Q: How does a binder grip a helical surface where greasy side chains lie among acidic and basic ones, so that covering the first risks stranding charges away from water? That is the problem posed by this site on the flagellar protein FlbT from Pseudomonadota.

The target is: MPLRIELKPNERLIINGALIRNGDRRSVFMIENQCKFLRESEIIFEGDADTAAKRLCVTLQLIYLADNPAEADDLFVRQANQLMEAAPSMAPYILAIQDELSARQYHRAVKRGRDLVAYERSLQAHLETAQDGPRTQEEMPEKAREE

The starting 86-residue minibinder is: MSKEKRKRRFFIRLGKDALEEAEENKDPDSAIVRALMFLEYAASKPLKIKPDDLAKIQEKLKKNPSEINIEKLKKMIEELEKEEEQ

Backbone model:
Amino acid sequence: MPLRIELKPNERLIINGALIRNGDRRSVFMIENQCKFLRESEIIFEGDADTAAKRLCVTLQLIYLADNPAEADDLFVRQANQLMEAAPSMAPYILAIQDELSARQYHRAVKRGRDLVAYERSLQAHLETAQDGPRTQEEMPEKAREE
Amino acid sequence: MSKEKRKRRFFIRLGKDALEEAEENKDPDSAIVRALMFLEYAASKPLKIKPDDLAKIQEKLKKNPSEINIEKLKKMIEELEKEEEQ
């Protein structure tokens, strides 16, 4: 069944490995057969992948768009190792990604990768609060607060 | 293949990758700890993931550096792979 795609002005889309950018007006078109696509909100561009979780997501995008090339599987395992070395609490998120990959649900795996990035961001925000601002009272009942 | 069996295979892959890193590294201790953690996860029935297991294994290794080694981990991998083939 054809898929109707609406693009906002200047919105980007990956379709069958090609990256396109819409013009300066809203566009509507139909995709009449199966394709692999990611909307801009689903894409982590390689130039923006400045954390380990984001780089793992770039790998998931490759797996989806290229139908899981053999090199991507090994890279995913290595990236998962490195993430769990840095933060073992990421394991449930990595398992959720692996569940989708093993079921060959590659687009769903990309979505689960966004959950991992969101978790990594929450860890970074926690560390920034501990370093820069007043400490929470849960850990330090009588230390001076910094603001 | 069952969902649990796929997860065990994934943990075995993670353990093997970490062990390969340990064999190639001048300072293999962190890789050995991760390999052990993943292989213990793969051996657990039902599968268990404990967020603080890595820290516990790291502390144990510091106290007894020779207690966990590459050859023991290779044996664990062989046993787990044999079990998964049945």

A: All structures and outcomes here come from a model, so they are plausible predictions that no measurement has checked. The binder's first helix lays F10, F11 and L14 across target F76, V77, I94 and L95, with salt bridges on either side. Its second helix meets target N81, M84 and E85.

Q: Each step alters the incumbent, the best binder so far. What does A18S, written here as A18->S, do in the pair A18->S + R34->I?

A: Binder A18 only grazes target N81, while R34, on helix 2, hydrogen-bonds to N81 and forms a salt bridge with E85. The pair is predicted to impair binding, and no reliable pose emerges. Short, branched isoleucine may lack the reach needed here.

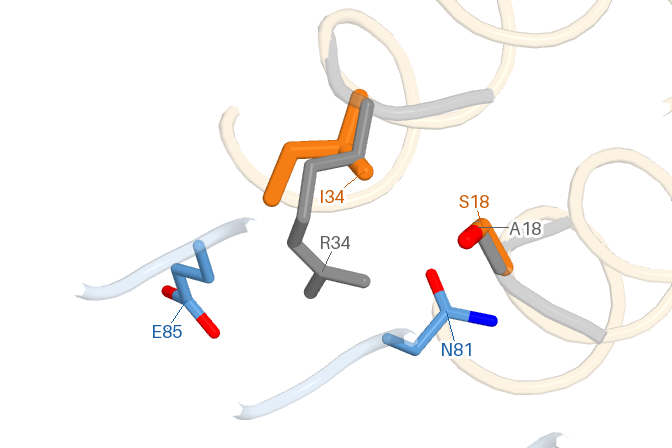
A18->S + R34->I overlaid on the incumbent's pose near target N81 and E85, with old side chains gray, new ones orange and target residues blue. In every panel, a dashed line is a polar contact in that particular model; the discussion ignores those that don't recur across predictions.

Q: And K3->E + R34->W?

A: Binder K3 has no stable partner, and R34 holds target N81 and E85. The predicted effect is negative, with the binder's placement uncertain. A rigid indole may fit poorly where a flexible chain lay, though the added acid could contribute.

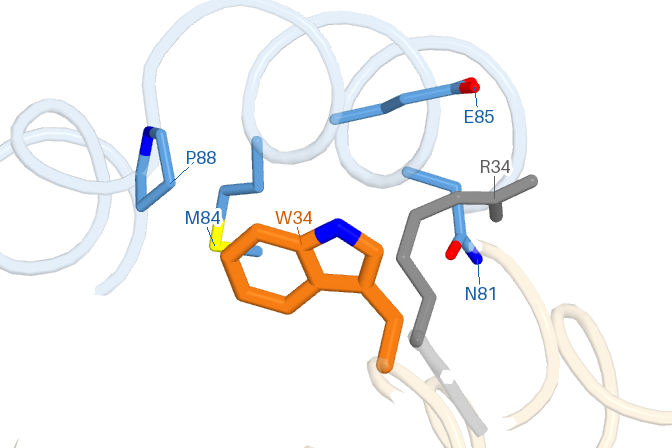
R34->W overlaid near target N81, M84, E85 and P88.

Q: What about K7->R + L54->F?

A: K7, on helix 1, pairs with target D99, and L54, on helix 3, rests against target P88. This is predicted to improve binding greatly and becomes the incumbent. R7 keeps the salt bridge and also lies against target L95, while F54 makes no lasting contact. Arginine's double role may explain the gain, but neither change is isolated.

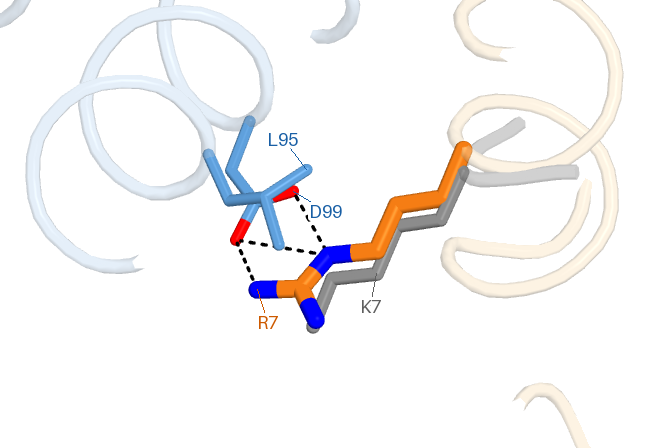
K7->R beside target L95 and D99.

Q: How does R13->Q + R34->Y fare?

A: Binder R13 pairs with target D73 and D74 and covers V77, while R34 still holds N81 and E85. The step is predicted to be strongly deleterious. No dependable pose remains, perhaps because two positive charges facing target acids vanish together.

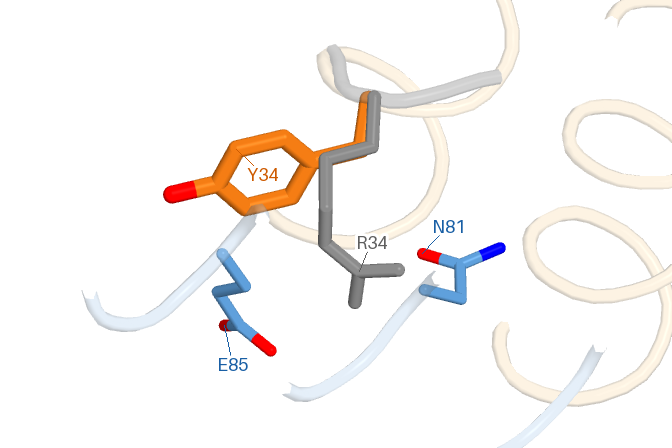
R34->Y overlaid near target N81 and E85.

Q: And F10->H + R13->A?

A: Binder F10 nestles among target F76, I94, L95 and Q98, and R13 engages the acidic pair. The predicted effect is strongly negative, leaving no trustworthy pose. Histidine is probably too polar for that patch, and alanine cannot reach the acids.

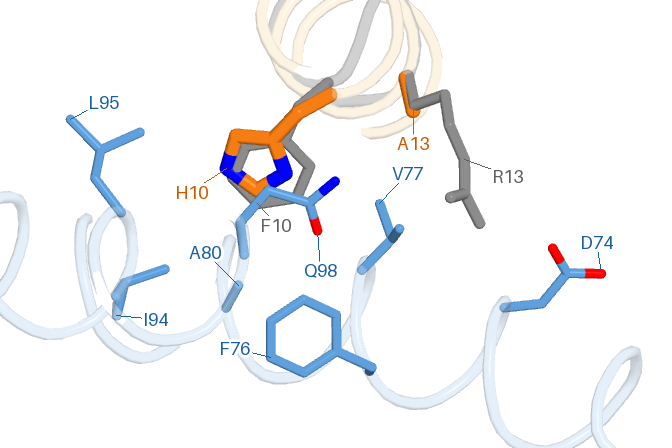
F10->H + R13->A overlaid near target D74, F76, V77, I94, L95 and Q98.

Q: What happens with L14->M + P51->I?

A: L14, on helix 1, touches target V77, A80, N81 and M84, while P51, on helix 3, has no regular partner. The step is predicted to be beneficial, and both changes are kept. M14 retains those contacts except M84, I51 covers target A91, P92 and L95, and binder R34 and F54 now reach M84, with F54 also on A91. A broader hydrophobic footprint is the likely reason.

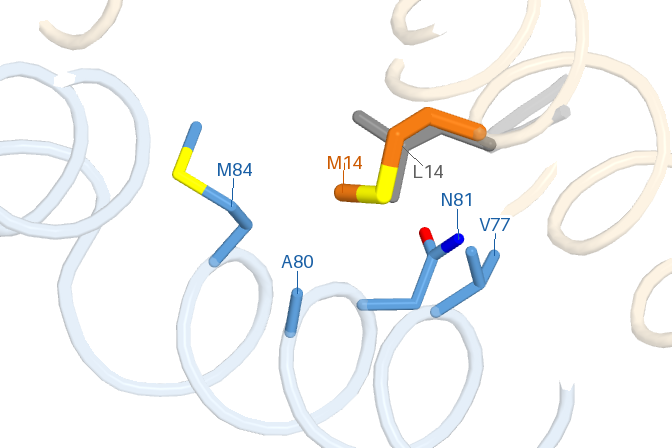
L14->M among target V77, A80, N81 and M84.

Q: What of F10->Y + F38->S?

A: Binder F10 sits against target F76, I94 and Q98, and F38, on helix 2, against M84. This is predicted to impair binding severely, and the pose is unresolved. Burying tyrosine's hydroxyl may be costly, and serine probably leaves M84 poorly covered.

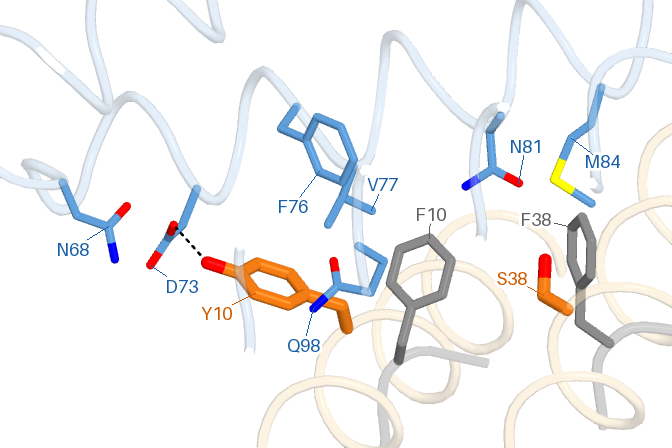
F10->Y + F38->S with target residues including F76, V77, M84 and Q98.

Q: And S30->A + F54->V?

A: Binder S30 hydrogen-bonds to target E85, and F54 covers target M84 and A91. The predicted effect is large and negative. A30 merely brushes E85, V54 loses steady contact, and binder I51 slips from target A91 and P92 toward P88 and S89. Valine seems too small to hold helix 3 in place, though the lost hydrogen bond may also matter.

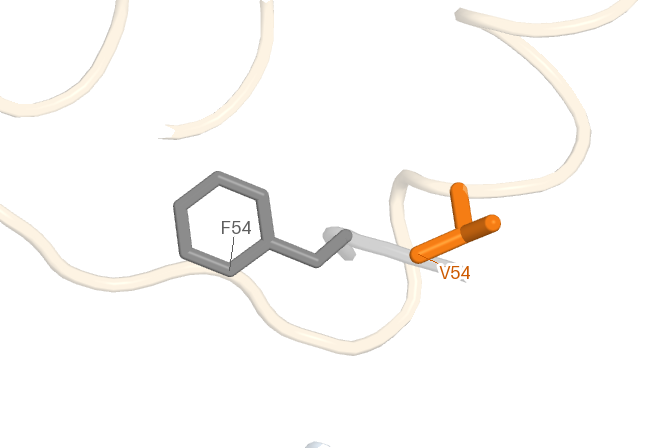
F54->V, with the incumbent laid onto the variant's pose.

Q: What does M14->A + F54->W do?

A: Binder M14 lies on target V77, A80 and N81, and F54 on M84 and A91. The pair is predicted to be deleterious. A14 keeps only its backbone hydrogen bond to N81, and W54 trades A91 for P88. Lost packing at the center of the site is a plausible cause.

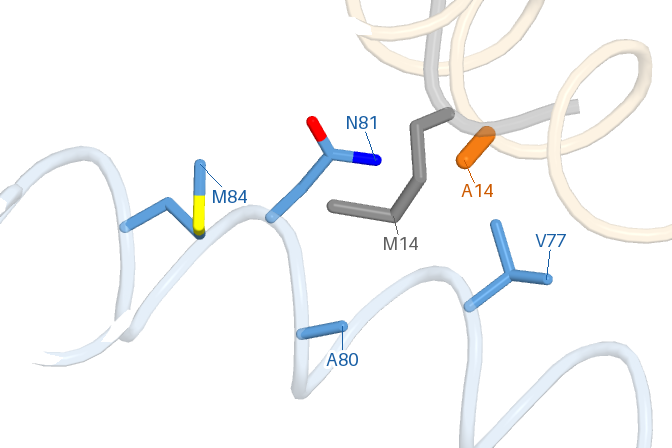
M14->A among target V77, A80, N81 and M84.

Q: How about R7->Q + A55->F?

A: Binder R7 engages target L95 and D99, while A55, on helix 3, touches target P88. This is predicted to impair binding greatly. Q7 offers D99 only a hydrogen bond, F55 finds no stable contact, and binder I51 leaves target P92 and L95. Both the missing charge and the added bulk could be responsible.

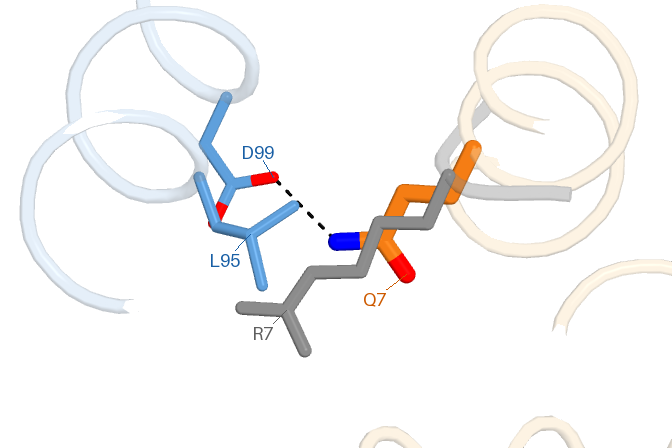
R7->Q beside target L95 and D99.

Q: And R13->K + E20->R?

A: Binder R13 contacts target D74, V77 and the D73 backbone, and binder E20 pairs with target R78. The step is predicted to be neutral, so the incumbent stays. K13 forms a salt bridge with D73, while R20 puts like charges together at R78. Lysine may be an adequate substitute, and water may soften the repulsion.

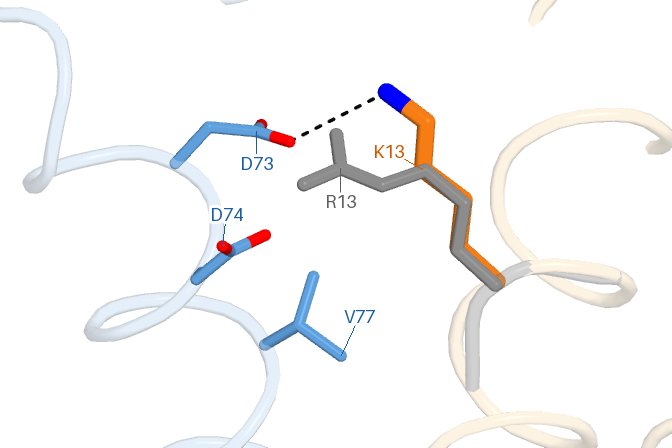
R13->K near target D73, D74 and V77.

Q: What about L47->A alone?

A: L47 lies in a binder loop without a steady hold on the target. The predicted effect is positive, and the change is carried forward. A47 makes no lasting contact either, although binder K62 gains a salt bridge with target E85. Local contacts do not explain this result.

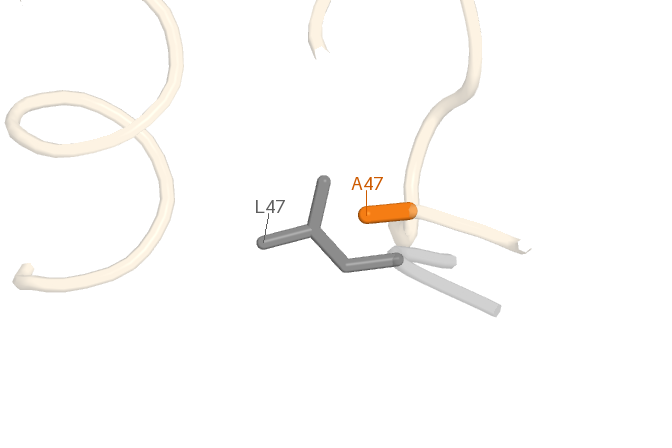
L47->A, with no target residue near enough to draw.

Q: And A55->F by itself?

A: Binder A55 rests on target P88. The change is predicted to be highly deleterious. F55 touches both P88 and S89, but binder K62 loses target E85. The ring probably wedges into a gap better suited to a methyl group, so touching more residues need not help.

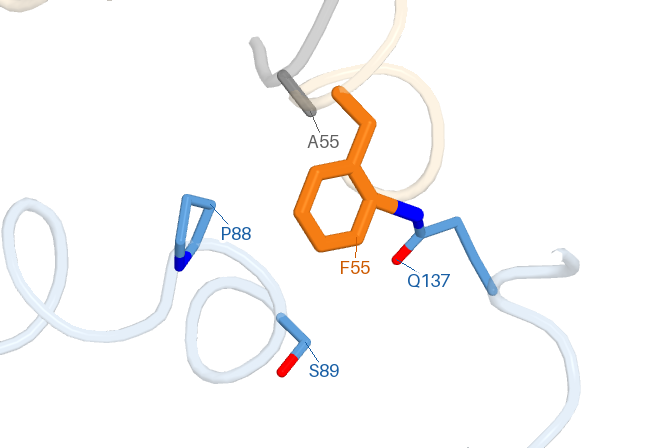
A55->F near target P88, S89 and Q137.

Q: What comes of R7->Y + R34->K?

A: Binder R7 holds target L95 and D99, and R34 spans target N81, M84 and E85. The predicted effect is sharply negative, with no credible pose. Tyrosine cannot form the D99 salt bridge, which may be the cause, and lysine's share cannot be separated.

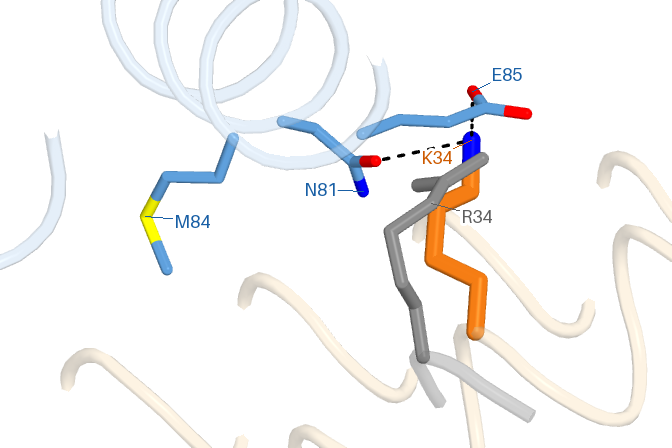
R34->K near target N81, M84 and E85.

Q: And D17->Q + R34->M?

A: D17, on helix 1, touches target V77, pairs with R78 and hydrogen-bonds to N81, which binder R34 shares along with M84 and E85. The step is predicted to leave binding about unchanged and is not kept. Q17 lies against V77, R78 and N81, M34 covers M84 and E85, and binder S30 and Q58 gain hydrogen bonds to E85. Packing and these bonds apparently offset two lost salt bridges.

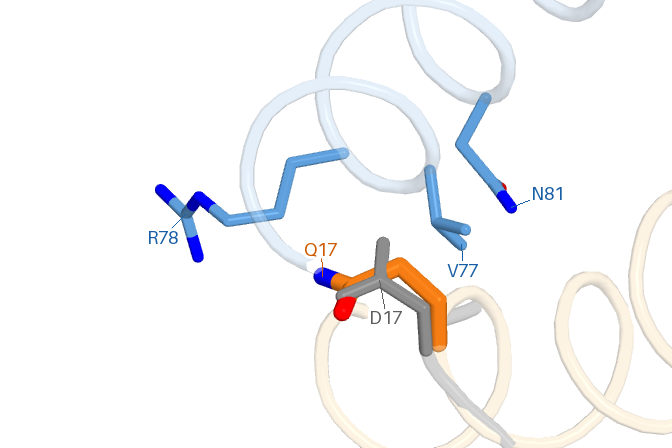
D17->Q beside target V77, R78 and N81.

Q: How does R7->F + M14->L fare?

A: Binder R7 meets target L95 and D99, and M14 covers target V77, A80 and N81. The pair is predicted to impair binding heavily. F7 touches Q98 and D99 without answering the acid's charge, and L14 shifts its packing to V77 and M84. Since earlier incumbents tolerate leucine, losing arginine is the likelier cause.

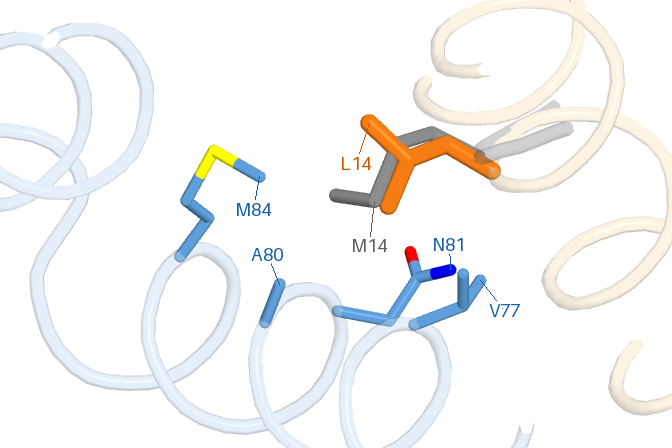
M14->L among target V77, A80, N81 and M84.

Q: Which design is best overall?

A: The one carrying K7->R + L14->M + L47->A + P51->I + L54->F, which is predicted to bind far better than the start, with a confidently modelled interface.

Its sequence is: MSKEKRRRRFFIRMGKDALEEAEENKDPDSAIVRALMFLEYAASKPAKIKIDDFAKIQEKLKKNPSEINIEKLKKMIEELEKEEEQ

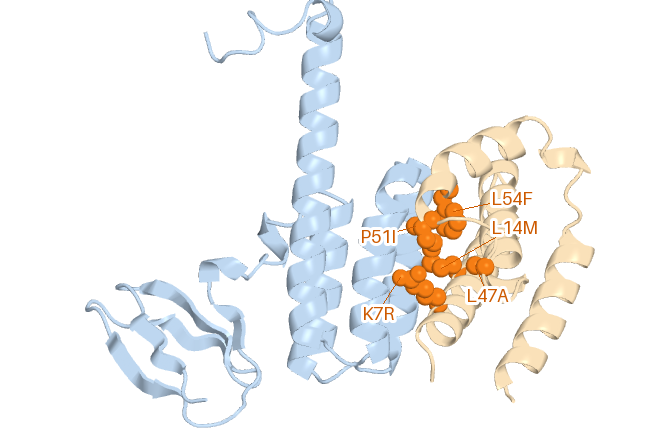
The final complex, with the target pale blue, the binder pale orange and the changed side chains as orange spheres.

Q: So what does this target want from a binder?

A: The predictions favor a broad hydrophobic center: binder F10 against target F76 and I94, M14 over V77 and A80, F38 and F54 around M84, and F11 and I51 at L95. At the rim, they favor arginine at binder position 7, serving both target L95 and D99, and a positive side chain at 13, facing D73 and D74. Position 34 seems to suit a long, flexible chain, arginine or perhaps methionine. Alanine is favored at 55, against target P88, and, for unclear reasons, at 47.

They argue against polar or much smaller residues in the center, uncharged ones at 7 and 13, and aromatic bulk at 34 and 55, whereas salt bridges to target R78 look negotiable. Only the changes at 47 and 55 appear alone, so the other preferences are inferred from pairs and contacts.